# A minibinder against a MerR-type helix-turn-helix protein

The starting design is a helical minibinder of 91 residues. It sits against its target, a bacterial HTH MerR-type domain-containing protein, mainly through its N-terminal loop, its first helix and the loop that follows.

Target sequence: MLYSMKQTCQKVGMTYEALKFYCNQGLVPNVKRDKNNYRVFDEHDIEWIKGLICLKRCGMSLADMKHYLALCLKGKSSIPQRKEILTKQRDFLVKKMENLQEDIAYIDGKQNYYDDVLSGKIQYTSNLIHTDEE

Starting binder: GEGEDDPYDKLSDDAQLLLATLTDPIQIAQVDGTLSLIDKALKNPEEIFSSLSEEQREAAFPTLQRIKEKLSNGEDISEEVEELRKILLGN

This is the structural model for those sequences.
Amino acid sequence: MLYSMKQTCQKVGMTYEALKFYCNQGLVPNVKRDKNNYRVFDEHDIEWIKGLICLKRCGMSLADMKHYLALCLKGKSSIPQRKEILTKQRDFLVKKMENLQEDIAYIDGKQNYYDDVLSGKIQYTSNLIHTDEE
Amino acid sequence: GEGEDDPYDKLSDDAQLLLATLTDPIQIAQVDGTLSLIDKALKNPEEIFSSLSEEQREAAFPTLQRIKEKLSNGEDISEEVEELRKILLGN
Repeated sequence: MLYSMKQTCQKVGMTYEALKFYCNQGLVPNVKRDKNNYRVFDEHDIEWIKGLICLKRCGMSLADMKHYLALCLKGKSSIPQRKEILTKQRDFLVKKMENLQEDIAYIDGKQNYYDDVLSGKIQYTSNLIHTDEE
Repeated sequence: GEGEDDPYDKLSDDAQLLLATLTDPIQIAQVDGTLSLIDKALKNPEEIFSSLSEEQREAAFPTLQRIKEKLSNGEDISEEVEELRKILLGN
């Protein structure tokens, strides 16, 4: 089954501009053209593009996606290098998650403190204004 | 349009990336990265928009500034992105 640019966008959930950009950058290397010189996509192209969307969602740069594609085109022998790229991306995401968890913990701590002040459990203090020693 | 005469293809690589990013809900949700790309375009308009006429560049700049402001405030940018698309593609 062959799909047009528009049909492919609908199937993978990508905008026309985004798919066009990826094609122009060589990120869909096996795409063919019909007799009218329009791009046509097969099911292998569709599955590859779905994979690119996932890598992009993970925050992978354009340069890293191109490098990953180049490795994929070499076949099975490049699997260790592909794993290294993905490990670096995973480690980046873990660091971002840890920072967000710390930020949430800070907010939770402030909310608990304010709840305790409002309930009378602890005394209000401030780094911005003077409060009495009560 | 598709094919050899697509005006999108005449944009610089960075302008193509900018428009592709601004039309993509996933990238718009990654606000810091999207704002960084907008800032690059605002600082280097003659390079990024090298394929545009002076009139088109003059129109694109304030539209892109409005996109930056609204995106920074968590506001919907759909109308401004469509306006930018028309300027960049000559529609």

The binder's acidic N-terminal loop meets target Tyr16, Lys20, Asn24 and Arg39. Helix 1 lies across target Glu17 and Phe21, and the next loop reaches target Lys56 and Arg57. From helix 4, binder Arg85 forms a salt bridge with target Glu17.

Each step compares one mutation with the reference, meaning the best design so far. Structures and outcomes alike are computed: a prediction, not an assay, decides each comparison.

## Helix 1 and its flanking loops

Step 1 is L19G, in helix 1, where binder Leu19 rests against target Glu17. The modeled complex suggests that this mutation loosens binding relative to the starting design, which remains the reference. No reliable pose emerges for the variant. Glycine presumably gives up the side-chain packing and also makes the helix more flexible.

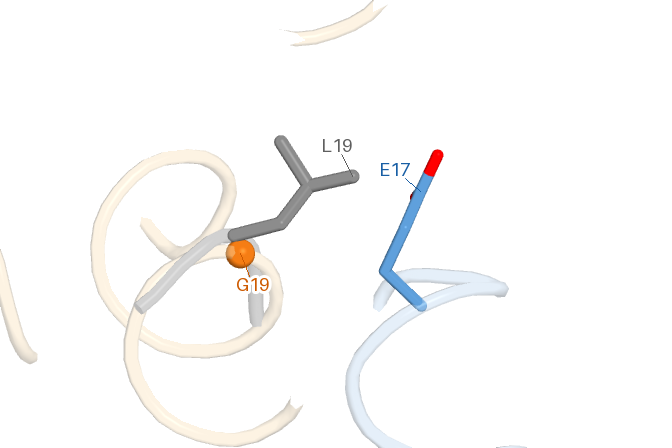
L19G beside target Glu17, with the old side chain in gray, the new residue in orange and the target in blue. Each close-up shows one of several predicted models, with close polar atoms joined by dashes; the text follows the consensus of the predictions, so the two can differ.

Step 2, D6L, changes the N-terminal loop. Binder Asp6 hydrogen-bonds to target Tyr16 and lies against target Lys20, forming a salt bridge. The mutation is predicted to weaken binding greatly and is dropped. The binder cannot be placed with confidence, but a likely cause is that leucine, though similar in shape to aspartate, can make neither polar interaction.

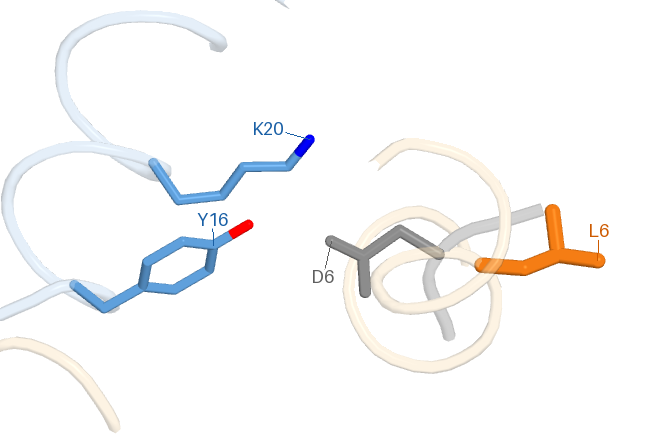
D6L with target Tyr16 and Lys20.

Step 3, L17E, replaces a helix 1 leucine that touches target Phe21. Predicted binding under L17E is improved, and this variant becomes the reference. The binder's new Glu17 still leans on Phe21, so the contacts do not explain the gain. One possibility is that its methylenes preserve the packing while its charge suits the neighborhood of target Lys56.

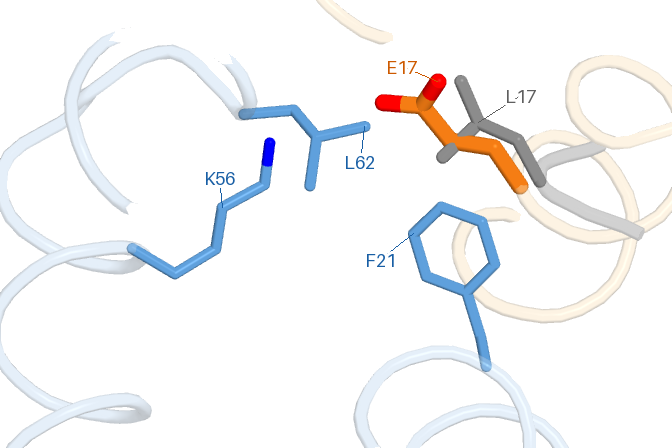
L17E with target Phe21, Lys56 and Leu62.

Step 4 makes Q27Y in the loop after helix 1, where binder Gln27 lies against target Lys56. Relative to the reference, the variant is expected to bind about the same, and it is not kept. Tyr27 retains that contact and adds packing and a hydrogen bond with target Tyr22, while binder Gln30 gains a hydrogen bond to the Lys56 backbone. The cost of accommodating the ring may offset these additions.

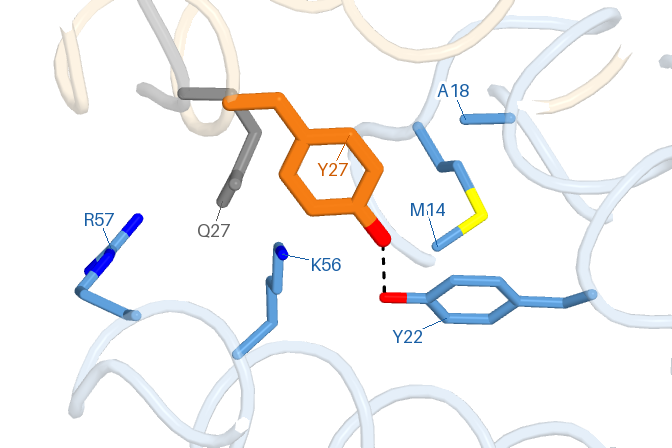
Q27Y with target Met14, Ala18, Tyr22, Lys56 and Arg57.

## Along the target helix bearing Lys20 and Phe21

Step 5 is A20Y. Binder Ala20, in helix 1, nestles against target Glu17, Ala18 and Phe21. Calculations indicate that the mutation strongly disfavors complex formation, so alanine stays. There is no trustworthy pose to inspect, but a space that fits a methyl group probably cannot take an aromatic ring without pushing the helices apart.

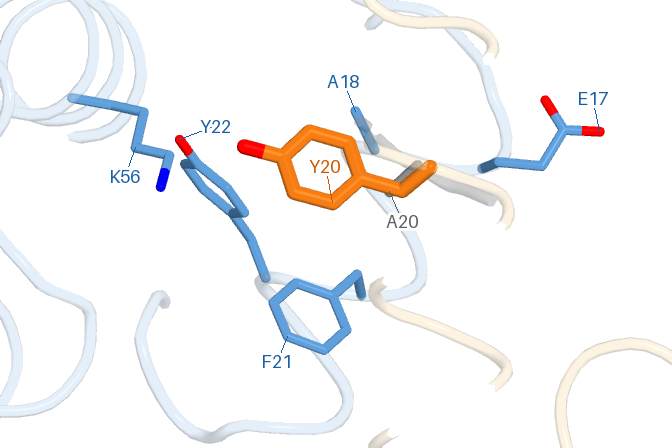
A20Y with target Glu17, Ala18, Phe21, Tyr22 and Lys56.

Step 6, D6M, returns to binder Asp6, with its hydrogen bond to target Tyr16 and salt bridge to target Lys20. Here predicted binding suffers badly, and the reference stands. The variant's placement is uncertain. Since flexible methionine fares poorly, as branched leucine does, the missing carboxylate is a likelier cause than side-chain shape.

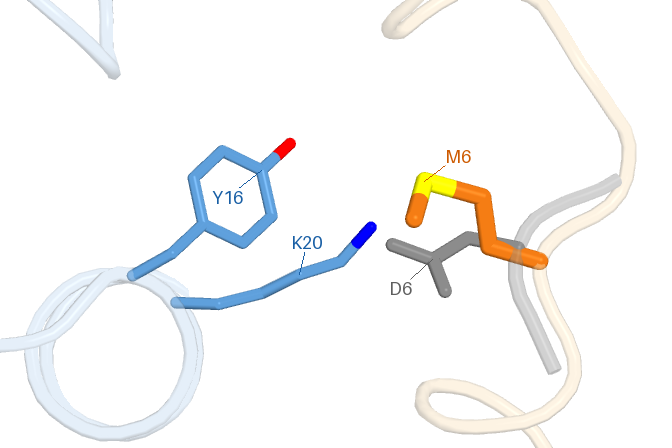
D6M with target Tyr16 and Lys20.

Step 7, A20I, again replaces the binder alanine facing target Glu17, Ala18 and Phe21. The modeled complex suggests looser binding than in the reference, and the mutation is set aside. Ile20 touches the same residues, but hydrogen bonds disappear elsewhere: binder Asp6 to target Tyr16, binder Tyr8 to the target Glu17 backbone, and binder Asp9 to target Asn24. The extra bulk seems to shift the binder enough to disturb its N-terminal loop.

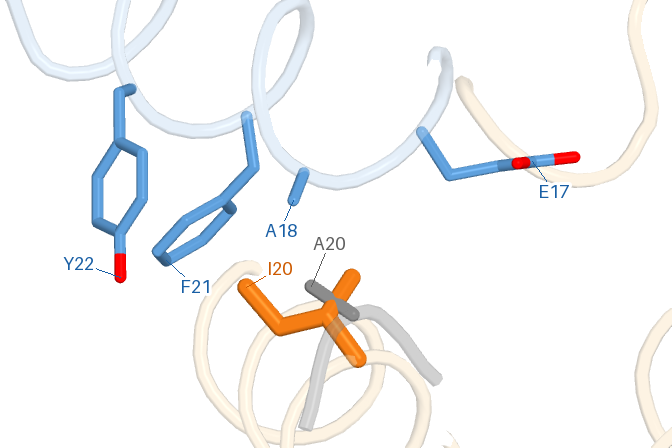
A20I with target Glu17, Ala18, Phe21 and Tyr22.

Step 8 is Y8N, in that loop. Binder Tyr8 spreads over target Glu17, Lys20 and Phe21 and hydrogen-bonds to the backbone of that glutamate. The mutation weakens computed binding and is dropped. Asn8 only grazes target Tyr16, Glu17 and Lys20, and binder Ala20 loses contact with target Glu17. Asparagine can form hydrogen bonds, but it apparently lacks the ring's reach and broad surface.

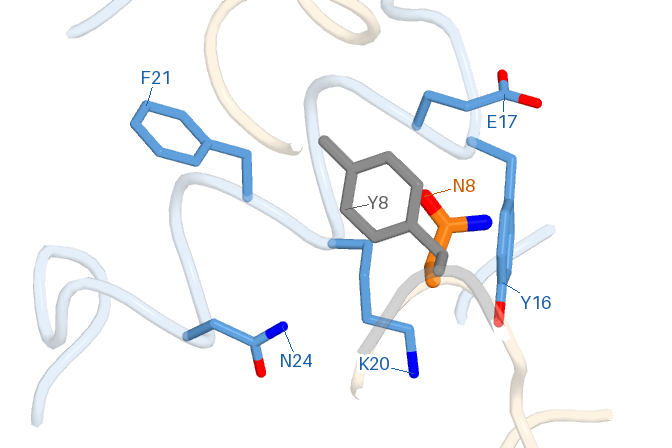
Y8N with target Tyr16, Glu17, Lys20, Phe21 and Asn24.

Step 9, D9E, lengthens binder Asp9, a loop residue that forms a salt bridge with target Lys20 and a hydrogen bond with target Asn24. Predicted binding under D9E is severely impaired, so aspartate stays. The prediction settles on no dependable pose. Because the charge is unchanged, geometry is the likely problem: an extra methylene may carry the carboxylate past the point where it serves both partners.

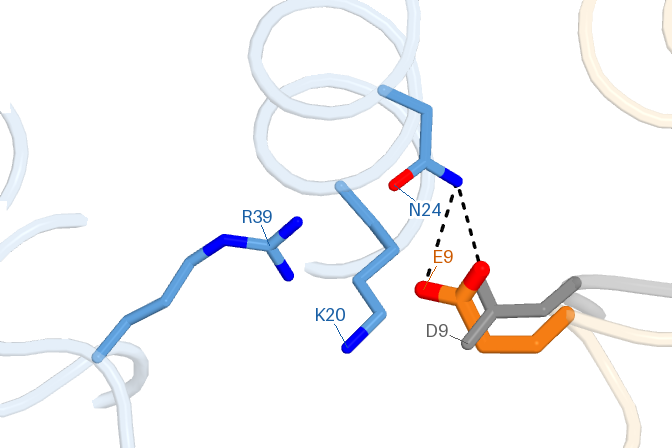
D9E with target Lys20, Asn24 and Arg39.

Step 10 makes Q16Y in helix 1. Binder Gln16 rests on target Phe21 and hydrogen-bonds to target Asn24. Relative to the reference, the variant is expected to bind far worse and is discarded. Its contacts cannot be assigned reliably. A rigid ring probably cannot fit beside Phe21 and reproduce the amide's hydrogen bond.

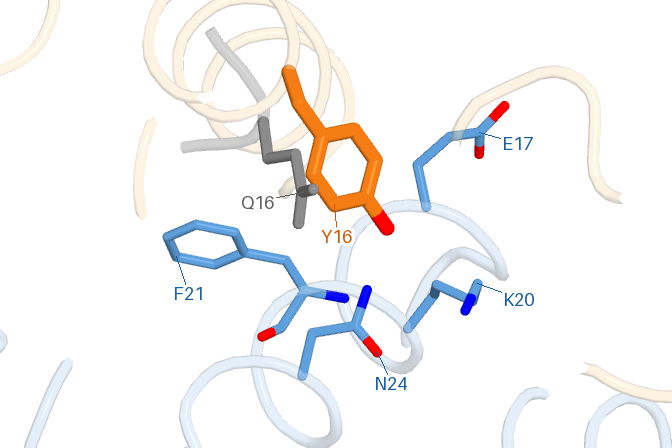
Q16Y with target Glu17, Lys20, Phe21 and Asn24.

Step 11 is D13T, also in helix 1. In the reference, binder Asp13 hydrogen-bonds to target Gln25. Calculations indicate that the mutation is roughly neutral toward complex formation, and it is not carried forward. Thr13 merely brushes target Phe21 and Gln25, while binder Gln30 gains a hydrogen bond to the target Lys56 backbone. Perhaps the Gln25 bond matters little, or the new bond compensates.

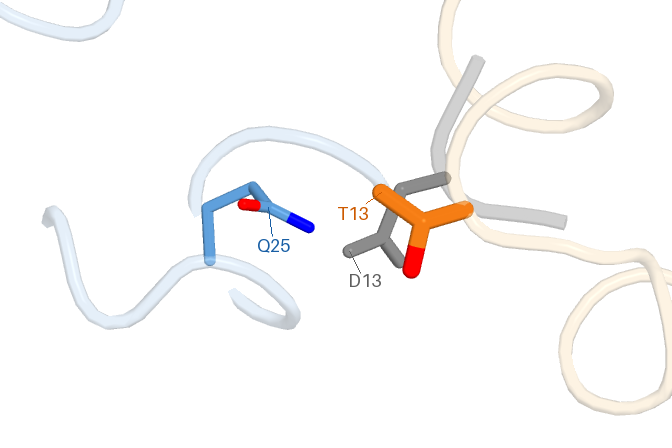
D13T with target Gln25.

## Around target Lys56 and Phe21

Step 12, Q27S, revisits binder Gln27, the loop residue lying against target Lys56. With this mutation, predicted binding improves, and the reference becomes L17E/Q27S. Ser27 itself hardly reaches Lys56, but binder Ile26 now packs against that lysine and binder Gln30 hydrogen-bonds to its backbone. The Gln30 bond also appears in the neutral Q27Y and D13T variants, so it is unlikely to suffice. A smaller side chain may let the whole loop settle more comfortably.

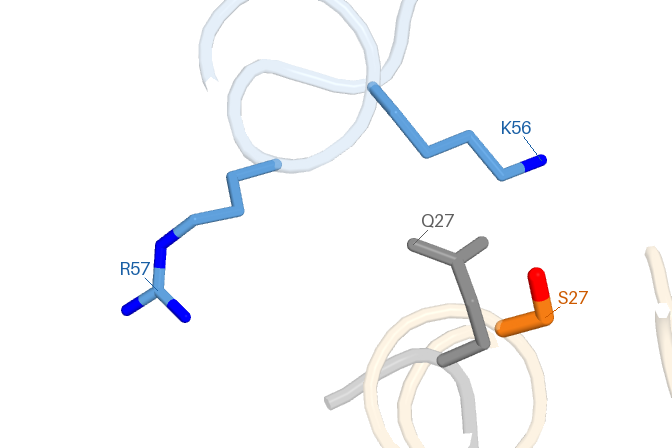
Q27S with target Lys56 and Arg57.

Step 13, E17M, replaces the binder glutamate introduced in step 3, which touches target Phe21. The modeled complex suggests that the mutation loosens binding, so glutamate is retained. Met17 keeps the Phe21 contact and also reaches target Leu62, so lost packing is no explanation. With both leucine and methionine ranking below glutamate, this position appears to prefer a polar or acidic tip.

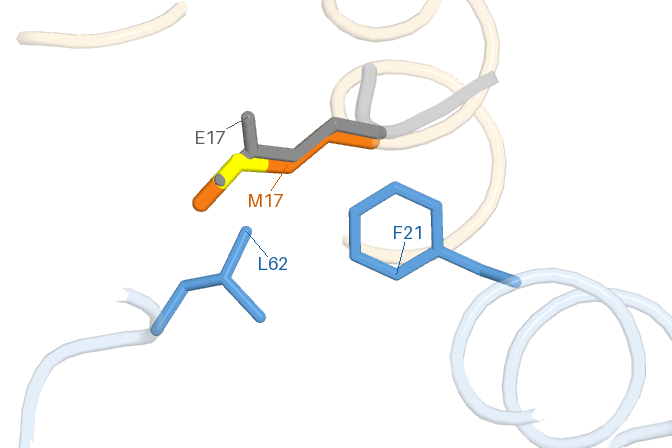
E17M with target Phe21 and Leu62.

Step 14 is Q16R, at the binder glutamine that contacts target Phe21 and hydrogen-bonds to target Asn24. The mutation is predicted to weaken binding sharply and is rejected. No convincing arrangement of the complex results. Arginine, like tyrosine, is probably too large to take the amide's place, and its positive charge may also be unwelcome near target Lys20.

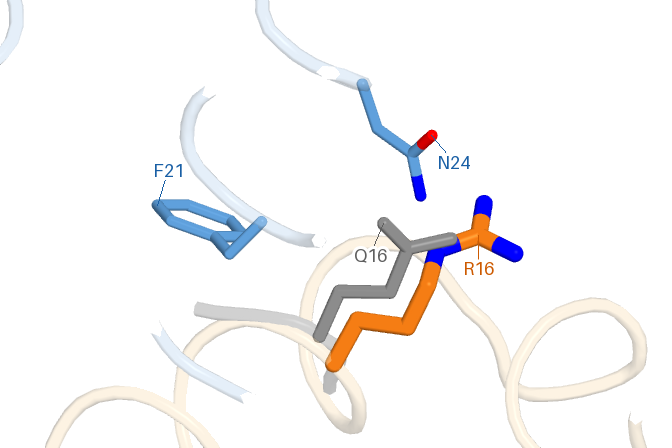
Q16R with target Phe21 and Asn24.

## The loops on either side of helix 1

Step 15, D24Q, lies in the loop after helix 1. Binder Asp24 forms a salt bridge with target Lys56 in the starting design but has no consistent target partner in the current reference. Predicted binding under D24Q is greatly improved, making L17E/Q27S/D24Q the reference.

Gln24 packs against target Met14 and Ala18 and hydrogen-bonds to both the backbone and the side chain of target Thr15. Nearby, binder Ala20 and Thr23 gain packing with target Ala18 and Thr15, respectively, and binder Ser27 bonds to the target Arg57 backbone. In exchange, binder Ile26 leaves target Lys56 and Arg57, and binder Gln30 loses its bond to the Lys56 backbone. Glutamine is longer than aspartate and can donate as well as accept hydrogen bonds, which plausibly lets it anchor the loop at Thr15.

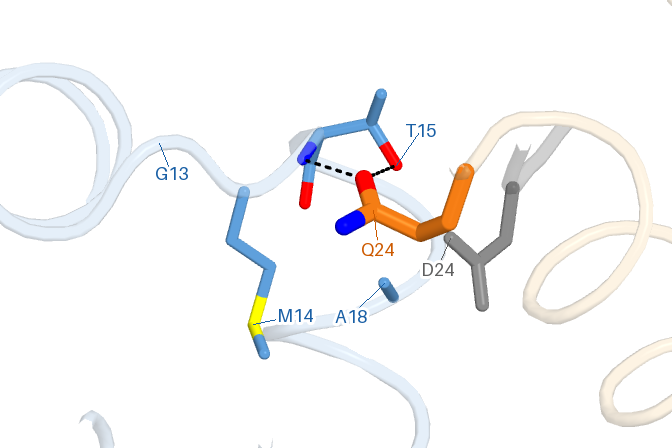
D24Q with target Gly13, Met14, Thr15 and Ala18.

Step 16, D9A, shortens binder Asp9, which still pairs with target Lys20 and hydrogen-bonds to target Asn24. Relative to the reference, the variant is expected to bind worse and is not kept. Ala9 makes no lasting contact with the target. Taken with D9E, this suggests that both the carboxylate and its exact reach matter.

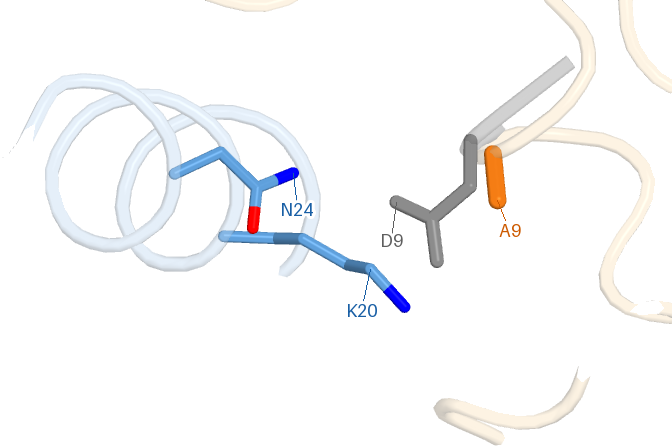
D9A with target Lys20 and Asn24.

## The interface as a whole

The best design in this ranked series is L17E/Q27S/D24Q. It is predicted to bind far better than the starting design, and its interface is modeled with confidence.

Final binder: GEGEDDPYDKLSDDAQELLATLTQPISIAQVDGTLSLIDKALKNPEEIFSSLSEEQREAAFPTLQRIKEKLSNGEDISEEVEELRKILLGN

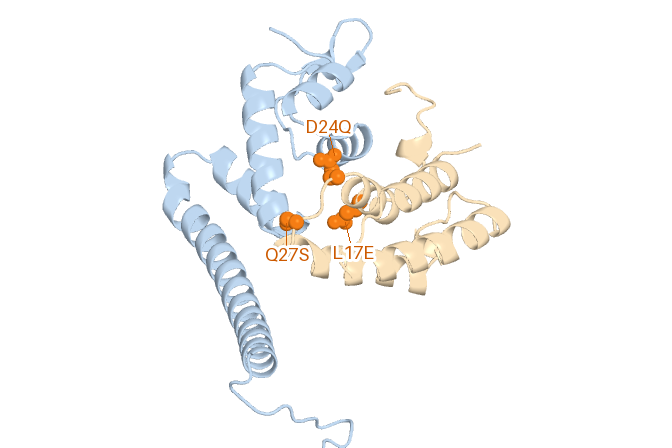
The final complex, with the target in pale blue, the binder in pale orange and the side chains changed by L17E/Q27S/D24Q as orange spheres.

The predictions favor a binder that surrounds target Lys20 and Phe21 with closely sized side chains. Aspartates at binder positions 6 and 9 pair with Lys20 while bonding to target Tyr16 and Asn24, and binder Tyr8 supplies a broad packing surface. In helix 1, they favor glutamine at 16, glutamate at 17, leucine over glycine at 19, and a small alanine at 20. In the following loop, they favor glutamine at 24, reaching target Thr15, and a small serine at 27. Salt bridges from binder Glu2, Asp32 and Arg85 to target Arg39, Lys96 and Glu17, respectively, also appear in the final model, though no step tests them.

In the binder, the predictions argue against bulk at 16 or 20, hydrophobic residues at 6 or 17, losing the ring at 8, and lengthening or trimming Asp9. Threonine at 13 is tolerated. Extra contacts alone are a poor guide: Q27Y and E17M both add them, and neither improves predicted binding.